Student: The target is a peptidase M15C domain-containing protein: MYKFSNRSLNNLKGVDMKLVDLMTEVLQKSPYDFGIAEGLRTIEKQKEYVRTGKSQTMNSYHLKGKAVDIKVYKDGEVTWDLKYYKEIADLVKRIAAEKGLKITWGGDWKTLVDGPHFQIEK

The starting binder is a nanobody: EVQLVESGGGLVQPGGSLTLSCAASGSTSSIYYMAWYRQAPGKKRELVAGINPWGAPFYMDSVKGRFTISRDNAKNSVYLQMNSLRAEDTAVYYCAAGDNPDGTIDYWGQGTLVTVSS

The two are predicted to dock like this:
Amino acid sequence: MYKFSNRSLNNLKGVDMKLVDLMTEVLQKSPYDFGIAEGLRTIEKQKEYVRTGKSQTMNSYHLKGKAVDIKVYKDGEVTWDLKYYKEIADLVKRIAAEKGLKITWGGDWKTLVDGPHFQIEK
Amino acid sequence: EVQLVESGGGLVQPGGSLTLSCAASGSTSSIYYMAWYRQAPGKKRELVAGINPWGAPFYMDSVKGRFTISRDNAKNSVYLQMNSLRAEDTAVYYCAAGDNPDGTIDYWGQGTLVTVSS
Repeated sequence: MYKFSNRSLNNLKGVDMKLVDLMTEVLQKSPYDFGIAEGLRTIEKQKEYVRTGKSQTMNSYHLKGKAVDIKVYKDGEVTWDLKYYKEIADLVKRIAAEKGLKITWGGDWKTLVDGPHFQIEK
Repeated sequence: EVQLVESGGGLVQPGGSLTLSCAASGSTSSIYYMAWYRQAPGKKRELVAGINPWGAPFYMDSVKGRFTISRDNAKNSVYLQMNSLRAEDTAVYYCAAGDNPDGTIDYWGQGTLVTVSS
């Protein structure tokens, strides 16, 4: 059973507690360890993202504490292979449904695919 | 530790094309972003284009439609196809990489010069 590191817990500060609770339960049941690479994003960082084209909007869910980006570990190494993110996303969707939460996964996007990204809608 | 090595710079006429390549070596499994920056004489280094592990690109406005970034994860390499080159594209181009989705750059190459001149 995996638990969040201190770095992940720090990155969850300011994030919506329903999303924190969801991702904590997901980690406990996850087939792979993962950490929280980013949660609440500052306005200054979002302005840089818009300037460089990394984001199309000043209305990012990260600004509202409604999104997290995860970093998955396989055999002690960071992996960006989308298949692991999809396995975790399937679990996120299942647990979110049980909790009555609506979650969007960035890996489902048709453009600007963002496999680490999860955001809570309601 | 990650090392980045650029190649493909050179002299080209306005309207011409050039392909830059960058190979990463070392502890490359952690790399999330790969990107190209450039620095013209007397100017600050600026982001040109970047790409995440799944091929989602982003571009500065002045190069959109002219430049294409691509990434080969099996070769730990990133490429910048530069078309319709202009004198204002003259700069030293730097390969860059970062370990996190937040866009922080952790590694820099030594740079390759691109000169666009008649």

Which site are we looking at?

Tutor: It includes the target's helical Lys45, Tyr49, Thr52 and Leu82, strand residues Ala37 and Lys71, and loops spanning Gly53 to Lys54, Glu77 to Trp80 and Leu112 to Pro116. Numbering runs sequentially along each chain, without an antibody scheme. All structures and binding effects here are predicted rather than measured. Each step is compared with the parent sequence, the best design so far.

Student: The starting binder has no reliable pose, so its CDR3 residue Gly103 has no assignable contacts. Would p.Gly103Ser make binding worse or better?

Tutor: Neither, by prediction. The pose stays uncertain, and the change is dropped.

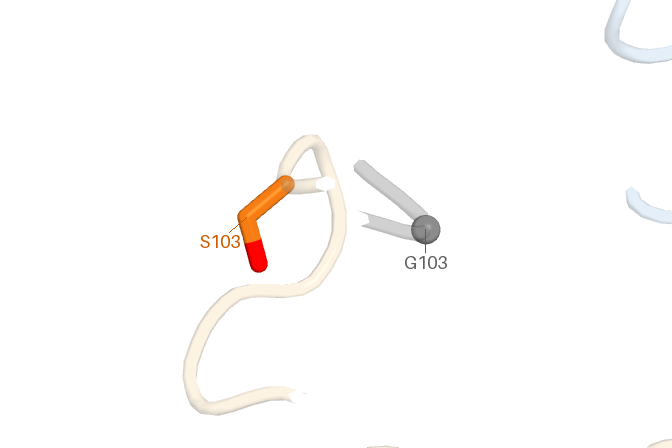
The p.Gly103Ser change, old binder laid onto the new pose, with the old side chain gray, the new orange, and no target residue (blue elsewhere) near enough to draw. These views use one predicted model apiece and draw its polar contacts as dashes; the text goes by what most predictions agree on, which may be fewer bonds.

Student: Ser29, in the binder's CDR1, also has no defined partner. Should I prioritize p.Ser29Gly?

Tutor: There is no particular reason to; predicted binding is about the same. Flexible glycine leaves the pose unresolved.

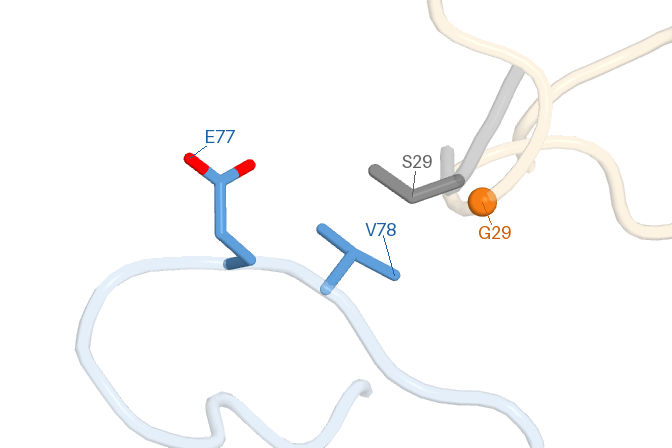
The p.Ser29Gly change beside target Glu77 and Val78.

Student: Does p.Asp102Ser, at an equally unplaced CDR3 position, bind less well than the parent sequence?

Tutor: No, just as well in the model. The Ser102 backbone hydrogen-bonds to target Lys45 and Tyr49, but without an advantage, so aspartate stays.

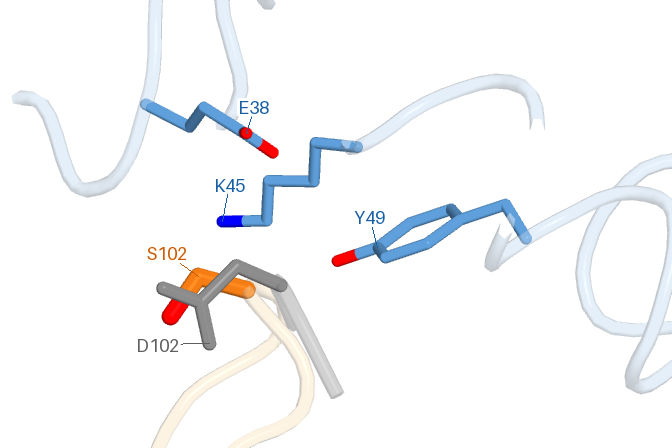
The p.Asp102Ser change with target Glu38, Lys45 and Tyr49.

Student: Is p.Ala56Arg/p.Gly103Tyr a better binder? Neither old residue, in CDR2 and CDR3 respectively, has dependable contacts.

Tutor: Yes, it is predicted to be better and becomes the parent sequence. Arg56 hydrogen-bonds to the target backbone at Gly53 and Lys54 and rests against Leu112. Tyr103 lies against target Tyr49 and Lys54. The larger side chains probably help anchor a pose, though this step cannot separate their effects.

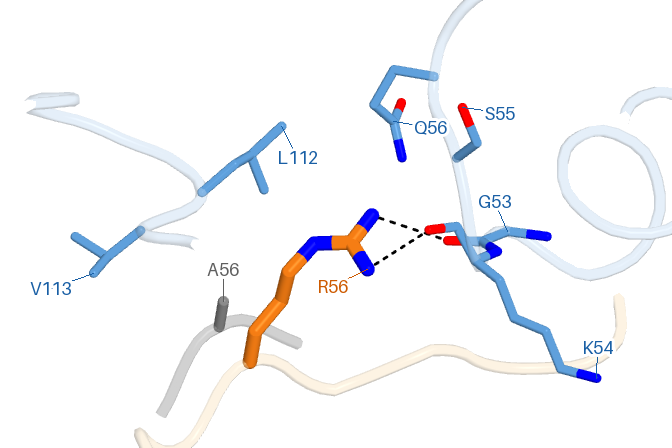
The p.Ala56Arg change with target Gly53, Lys54 and Leu112.

Student: Binder Ser30 touches target Val78 and bonds through its backbone to Trp80, while Tyr59 in CDR2 grazes target Thr52. Would p.Ser30Arg/p.Tyr59Phe hurt or help?

Tutor: Neither is expected, so the pair is left out. Arg30 keeps the same contacts, and Phe59 forms a backbone-to-backbone hydrogen bond with target Thr52. Such bonds need no particular side chain, which may explain the tolerance.

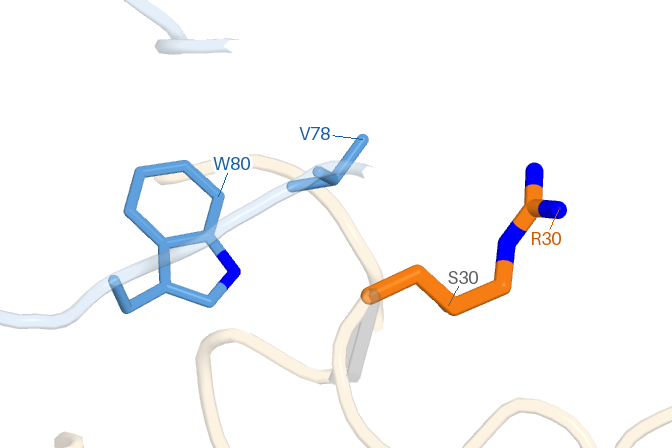
The p.Ser30Arg change beside target Val78 and Trp80.

Student: Binder Ser29 now hydrogen-bonds to target Glu77 and the Val78 backbone. Trp54 in CDR2 bonds to the target's Trp80 backbone and covers Gly115 and Pro116. Should I prioritize p.Ser29Leu/p.Trp54Asn?

Tutor: No, predicted binding falls sharply, and no reliable pose remains. Losing the hydroxyl, the broad aromatic ring, or both could be responsible.

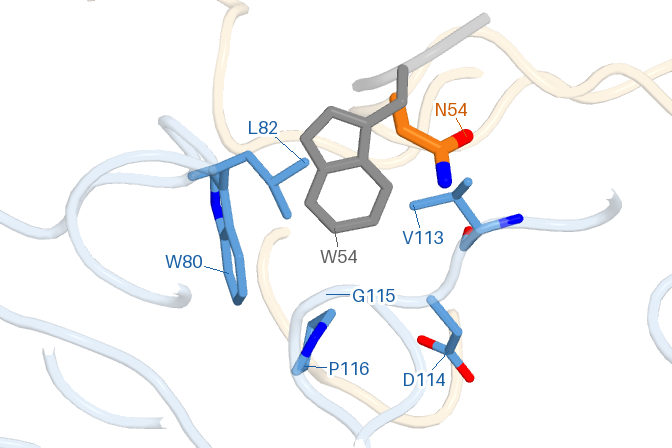
The p.Trp54Asn change, laid onto the earlier design's pose, with target Trp80, Gly115 and Pro116.

Student: Binder Arg56 contacts target Gly53, Lys54 and Leu112, and binder Tyr103 meets Tyr49 and Lys54. Does p.Arg56Ser/p.Tyr103Gly bind less well?

Tutor: Yes, less well by prediction. Ser56 still touches target Leu112 and bonds to the Val113 backbone, but Gly103 only brushes Tyr49 and Lys54. Contacts gained elsewhere apparently cannot make up for removing both large side chains.

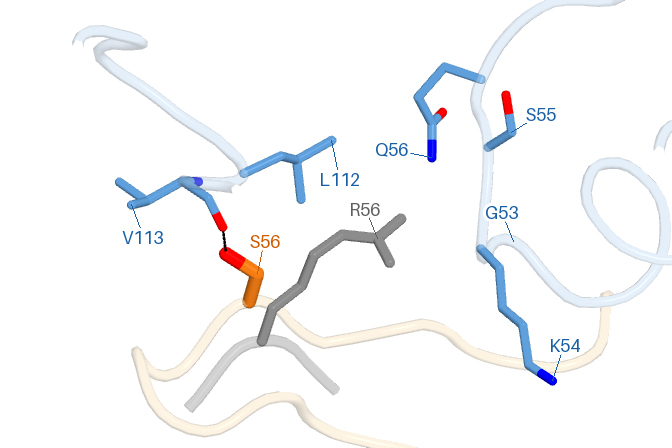
The p.Arg56Ser change with target Lys54, Leu112 and Val113.

Student: In CDR3, the Asp99 backbone hydrogen-bonds to target Lys71. Is p.Asp99Phe a better binder than the parent sequence?

Tutor: No, it is modelled as poorer. Phe99 scarcely reaches target Lys71 and Trp80. The Lys71 bond disappears, as does the backbone bond from binder Ile31 to Trp80, suggesting that the ring unsettles the neighbouring fit.

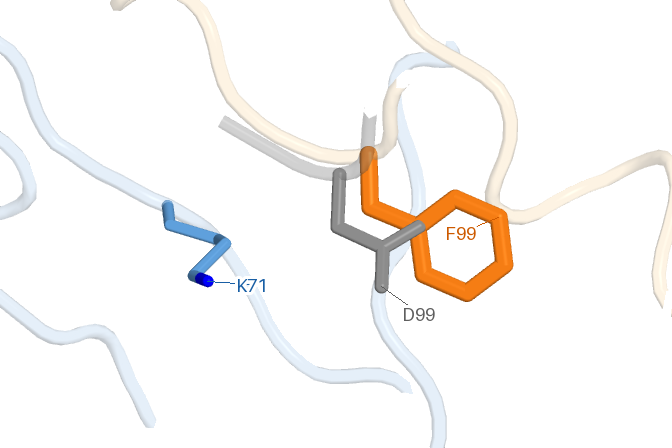
The p.Asp99Phe change beside target Lys71.

Student: Given binder Ser29's hydrogen bonds to target Glu77 and Val78, would p.Ser29Tyr be worse or better?

Tutor: Worse, in the prediction. Tyr29 leans on both residues without those bonds, and binder Trp54 loses contact with target Gly115. Here, packing seems a poor substitute for hydrogen bonding.

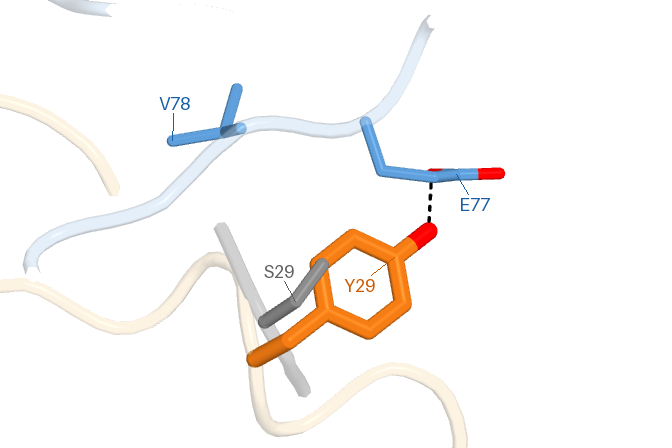
The p.Ser29Tyr change beside target Glu77 and Val78.

Student: Should I prioritize p.Arg56Asn, replacing the arginine that bonds to target Gly53 and Lys54 and touches Leu112?

Tutor: Not especially; computed binding holds level. Asn56 keeps the Leu112 contact and bonds to the target's Val113 backbone, while binder Trp54 reaches target Leu82. This may be an even trade, and arginine stays.

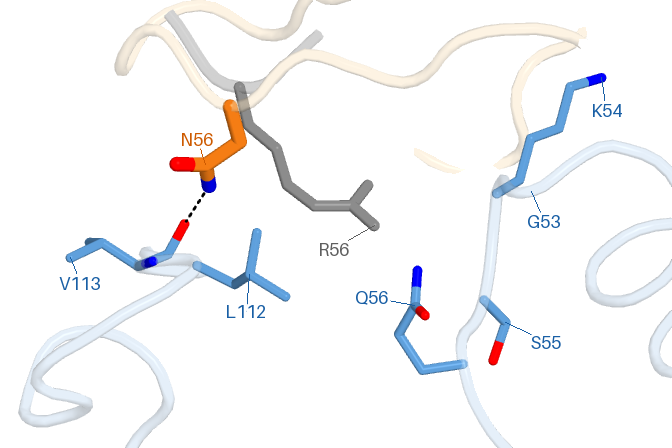
The p.Arg56Asn change with target Gly53, Lys54, Leu112 and Val113.

Student: Phe58 in CDR2 sits against target Gly53 and Lys54. Does p.Phe58Asn bind less well?

Tutor: No, it is predicted to bind better and becomes the parent sequence. Asn58 retains both contacts and adds a hydrogen bond to the target's Thr52 backbone. Binder Tyr33 gains contact with target Lys54, although Arg56 loses its Gly53 bond. An amide probably suits this exposed backbone better than a nonpolar ring.

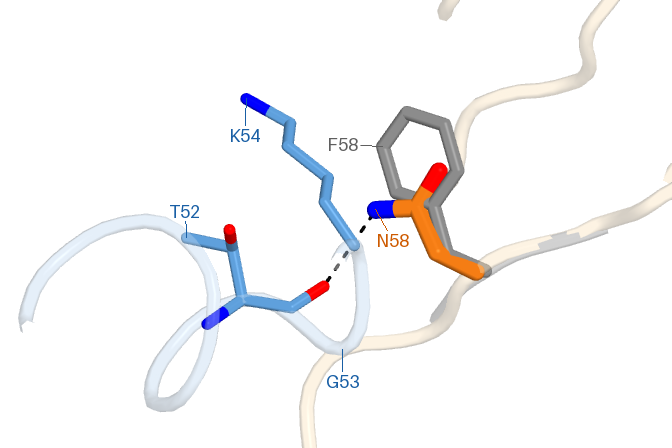
The p.Phe58Asn change with target Thr52, Gly53 and Lys54.

Student: Binder Arg56 still bonds to target Lys54 and touches Leu112. Is p.Arg56Thr a better binder?

Tutor: No, they are predicted to be on par, so the parent sequence stands. Thr56 keeps only the Leu112 contact. Binder Trp54 gains packing against target Leu82 and Asp114, perhaps compensating.

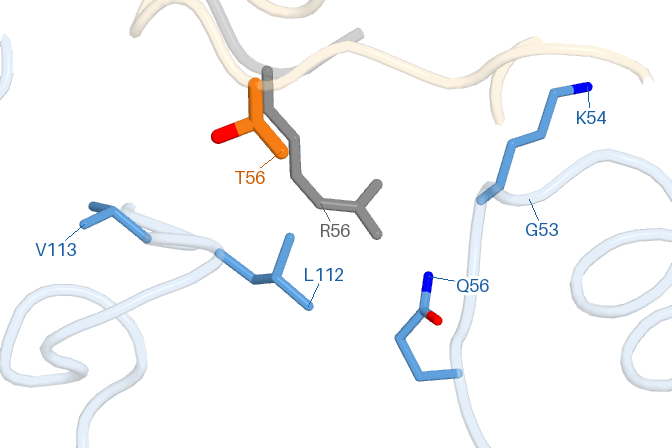
The p.Arg56Thr change with target Lys54 and Leu112.

Student: In this parent sequence, Ser29 only skims target Glu77, Val78 and Trp80, and the Ile31 backbone bonds to Trp80. Would p.Ser29Leu/p.Ile31Leu weaken or strengthen binding?

Tutor: It is expected to weaken it greatly. Leu29 has no persistent contact, while Leu31 keeps the bond. Binder Ser30 loses its hold on Val78 and Trp80, and binder Tyr32 leaves Trp80. New contacts, including a salt bridge from binder Asp99 to target Lys71, seem unable to offset a loosened CDR1. Neither change can be blamed alone.

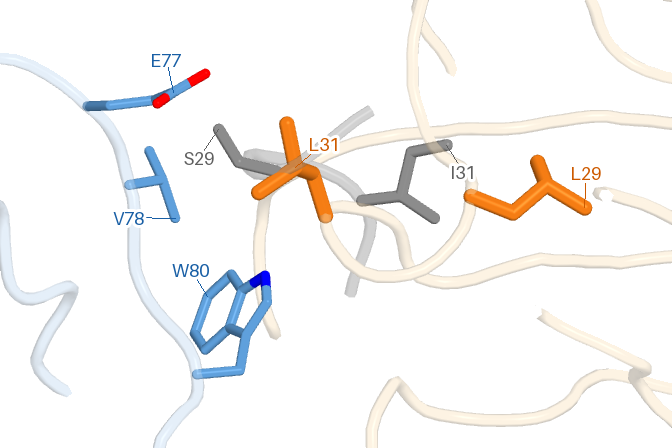
The p.Ser29Leu/p.Ile31Leu changes with target Glu77, Val78 and Trp80.

Student: Should I prioritize p.Arg56Gly, removing the side chain that reaches target Lys54 and Leu112?

Tutor: There is no reason to; modelled binding is essentially unchanged. Gly56 makes no lasting contact, and binder Trp54 again gains target Leu82 and Asp114. Arginine stays but looks dispensable, which indirectly points to Tyr103 in the earlier paired changes.

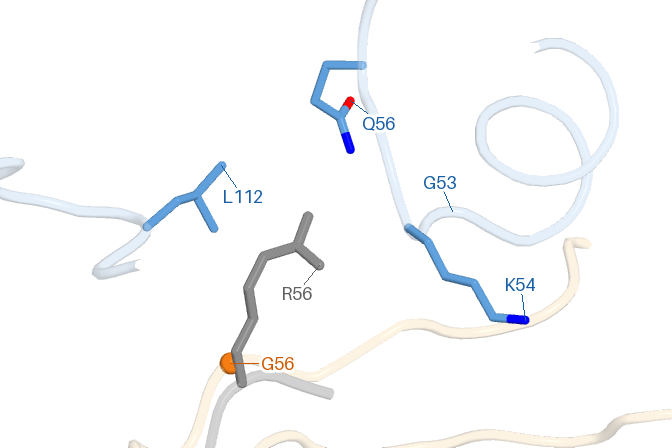
The p.Arg56Gly change with target Gly53, Lys54 and Leu112.

Student: Binder Ser30 has its contact with target Val78 and its backbone bond to Trp80. Does p.Ser30Trp bind less well?

Tutor: Yes, by prediction it does. Trp30 preserves both interactions, so the contacts do not explain the loss.

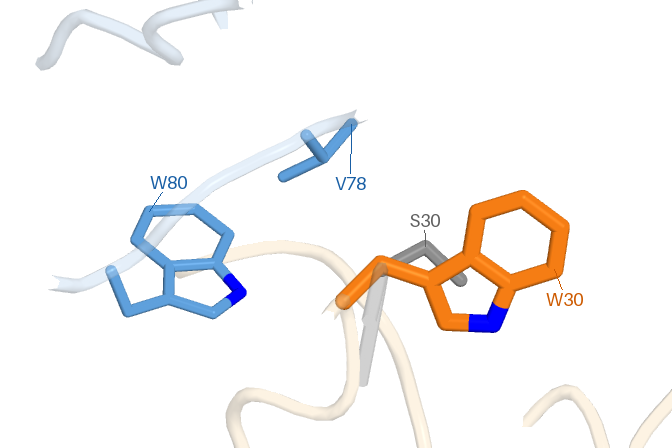
The p.Ser30Trp change beside target Val78 and Trp80.

Student: With binder Ser29 only lightly touching target Glu77, Val78 and Trp80, is p.Ser29Trp a better binder?

Tutor: No, they are on par in the model, and serine stays. Trp29 lies against Glu77 and hydrogen-bonds to it, and binder Trp54 gains packing. That may balance the loss of Ser30's Val78 contact and Ile31's Trp80 bond. Size alone evidently does not decide this position.

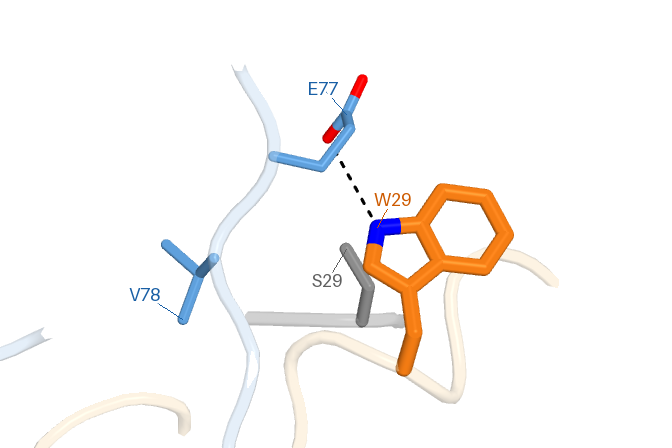
The p.Ser29Trp change beside target Glu77 and Val78.

Student: Should I prioritize p.Ser29Tyr/p.Pro101His? Ser29 has those same light contacts, and Pro101 in CDR3 nestles against target Ala37 and Trp80.

Tutor: No, expected binding drops steeply. Tyr29 touches target Glu77, while His101 hydrogen-bonds to target Asp69 and Asp114 and contacts Trp80 and Pro116. However, the Ala37 contact goes, along with Ser30's Val78 contact and Ile31's Trp80 bond. The new bonds may come at the cost of overall fit, though each change's share is unclear.

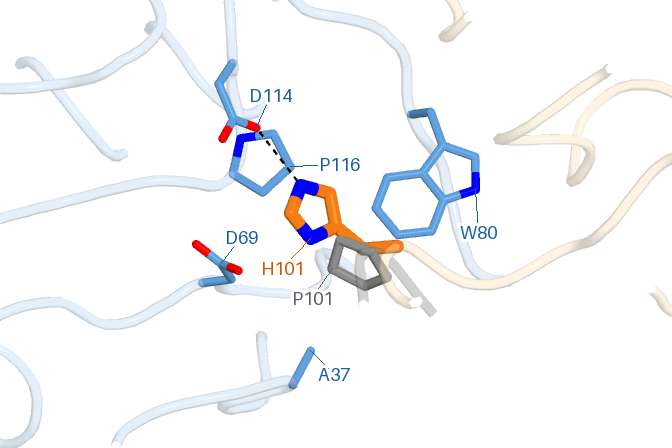
The p.Pro101His change with target Ala37, Asp69, Trp80 and Asp114.

Student: Binder Trp54 bonds to the target's Trp80 backbone and rests against Trp80 and Pro116. Would p.Trp54Tyr make binding worse or better?

Tutor: Better, by prediction, and it is kept. Tyr54 preserves the hydrogen bond and lies against target Leu82, Gly115 and Pro116. Its smaller ring probably fits this patch more comfortably while still carrying a hydrogen-bond donor.

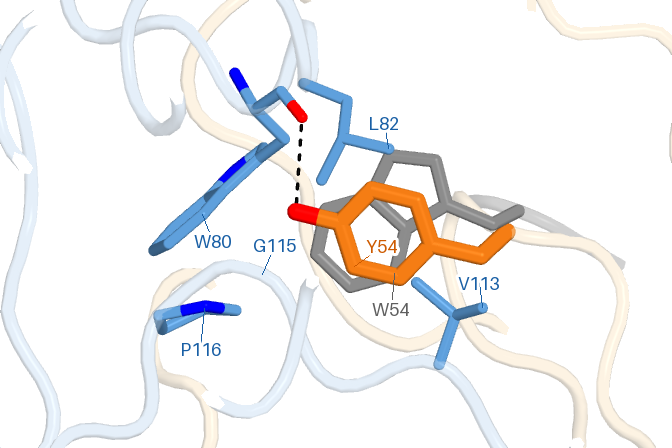
The p.Trp54Tyr change with target Trp80, Leu82, Gly115 and Pro116.

Student: Which design is best overall?

Tutor: The one carrying p.Trp54Tyr/p.Ala56Arg/p.Phe58Asn/p.Gly103Tyr, which has a confidently modelled interface and far better predicted binding than the start: EVQLVESGGGLVQPGGSLTLSCAASGSTSSIYYMAWYRQAPGKKRELVAGINPYGRPNYMDSVKGRFTISRDNAKNSVYLQMNSLRAEDTAVYYCAAGDNPDYTIDYWGQGTLVTVSS

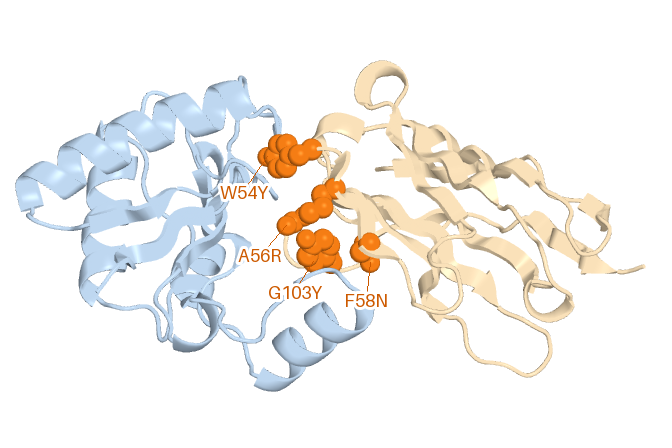
The final complex, target pale blue and binder pale orange, with side chains that differ from the start as orange spheres.

Student: What does this target want from a binder?

Tutor: The predictions favor aromatic packing combined with hydrogen bonds to exposed backbone. In CDR2, that means a ring with a donor at position 54, preferably tyrosine, and a small amide at 58 facing target Thr52. Binder position 56 is permissive, accepting asparagine, threonine or glycine in place of arginine.

In CDR3, they favor Tyr103 against target Tyr49 and Lys54, though its effect is never isolated, and compact Pro101 against Ala37 and Trp80. Binder Asp99 and Asn100 bond to target Lys71, and Asp102 forms a salt bridge with target Lys45. In CDR1, they favor a donor at 29 that reaches target Glu77, with the backbone of residues 30 and 31 bonded to target Trp80.

They argue against tyrosine at 29, tryptophan at 30 and phenylalanine at 99, and strongly against the paired changes containing Leu29 or His101. Extra contacts alone are no assurance of better predicted binding.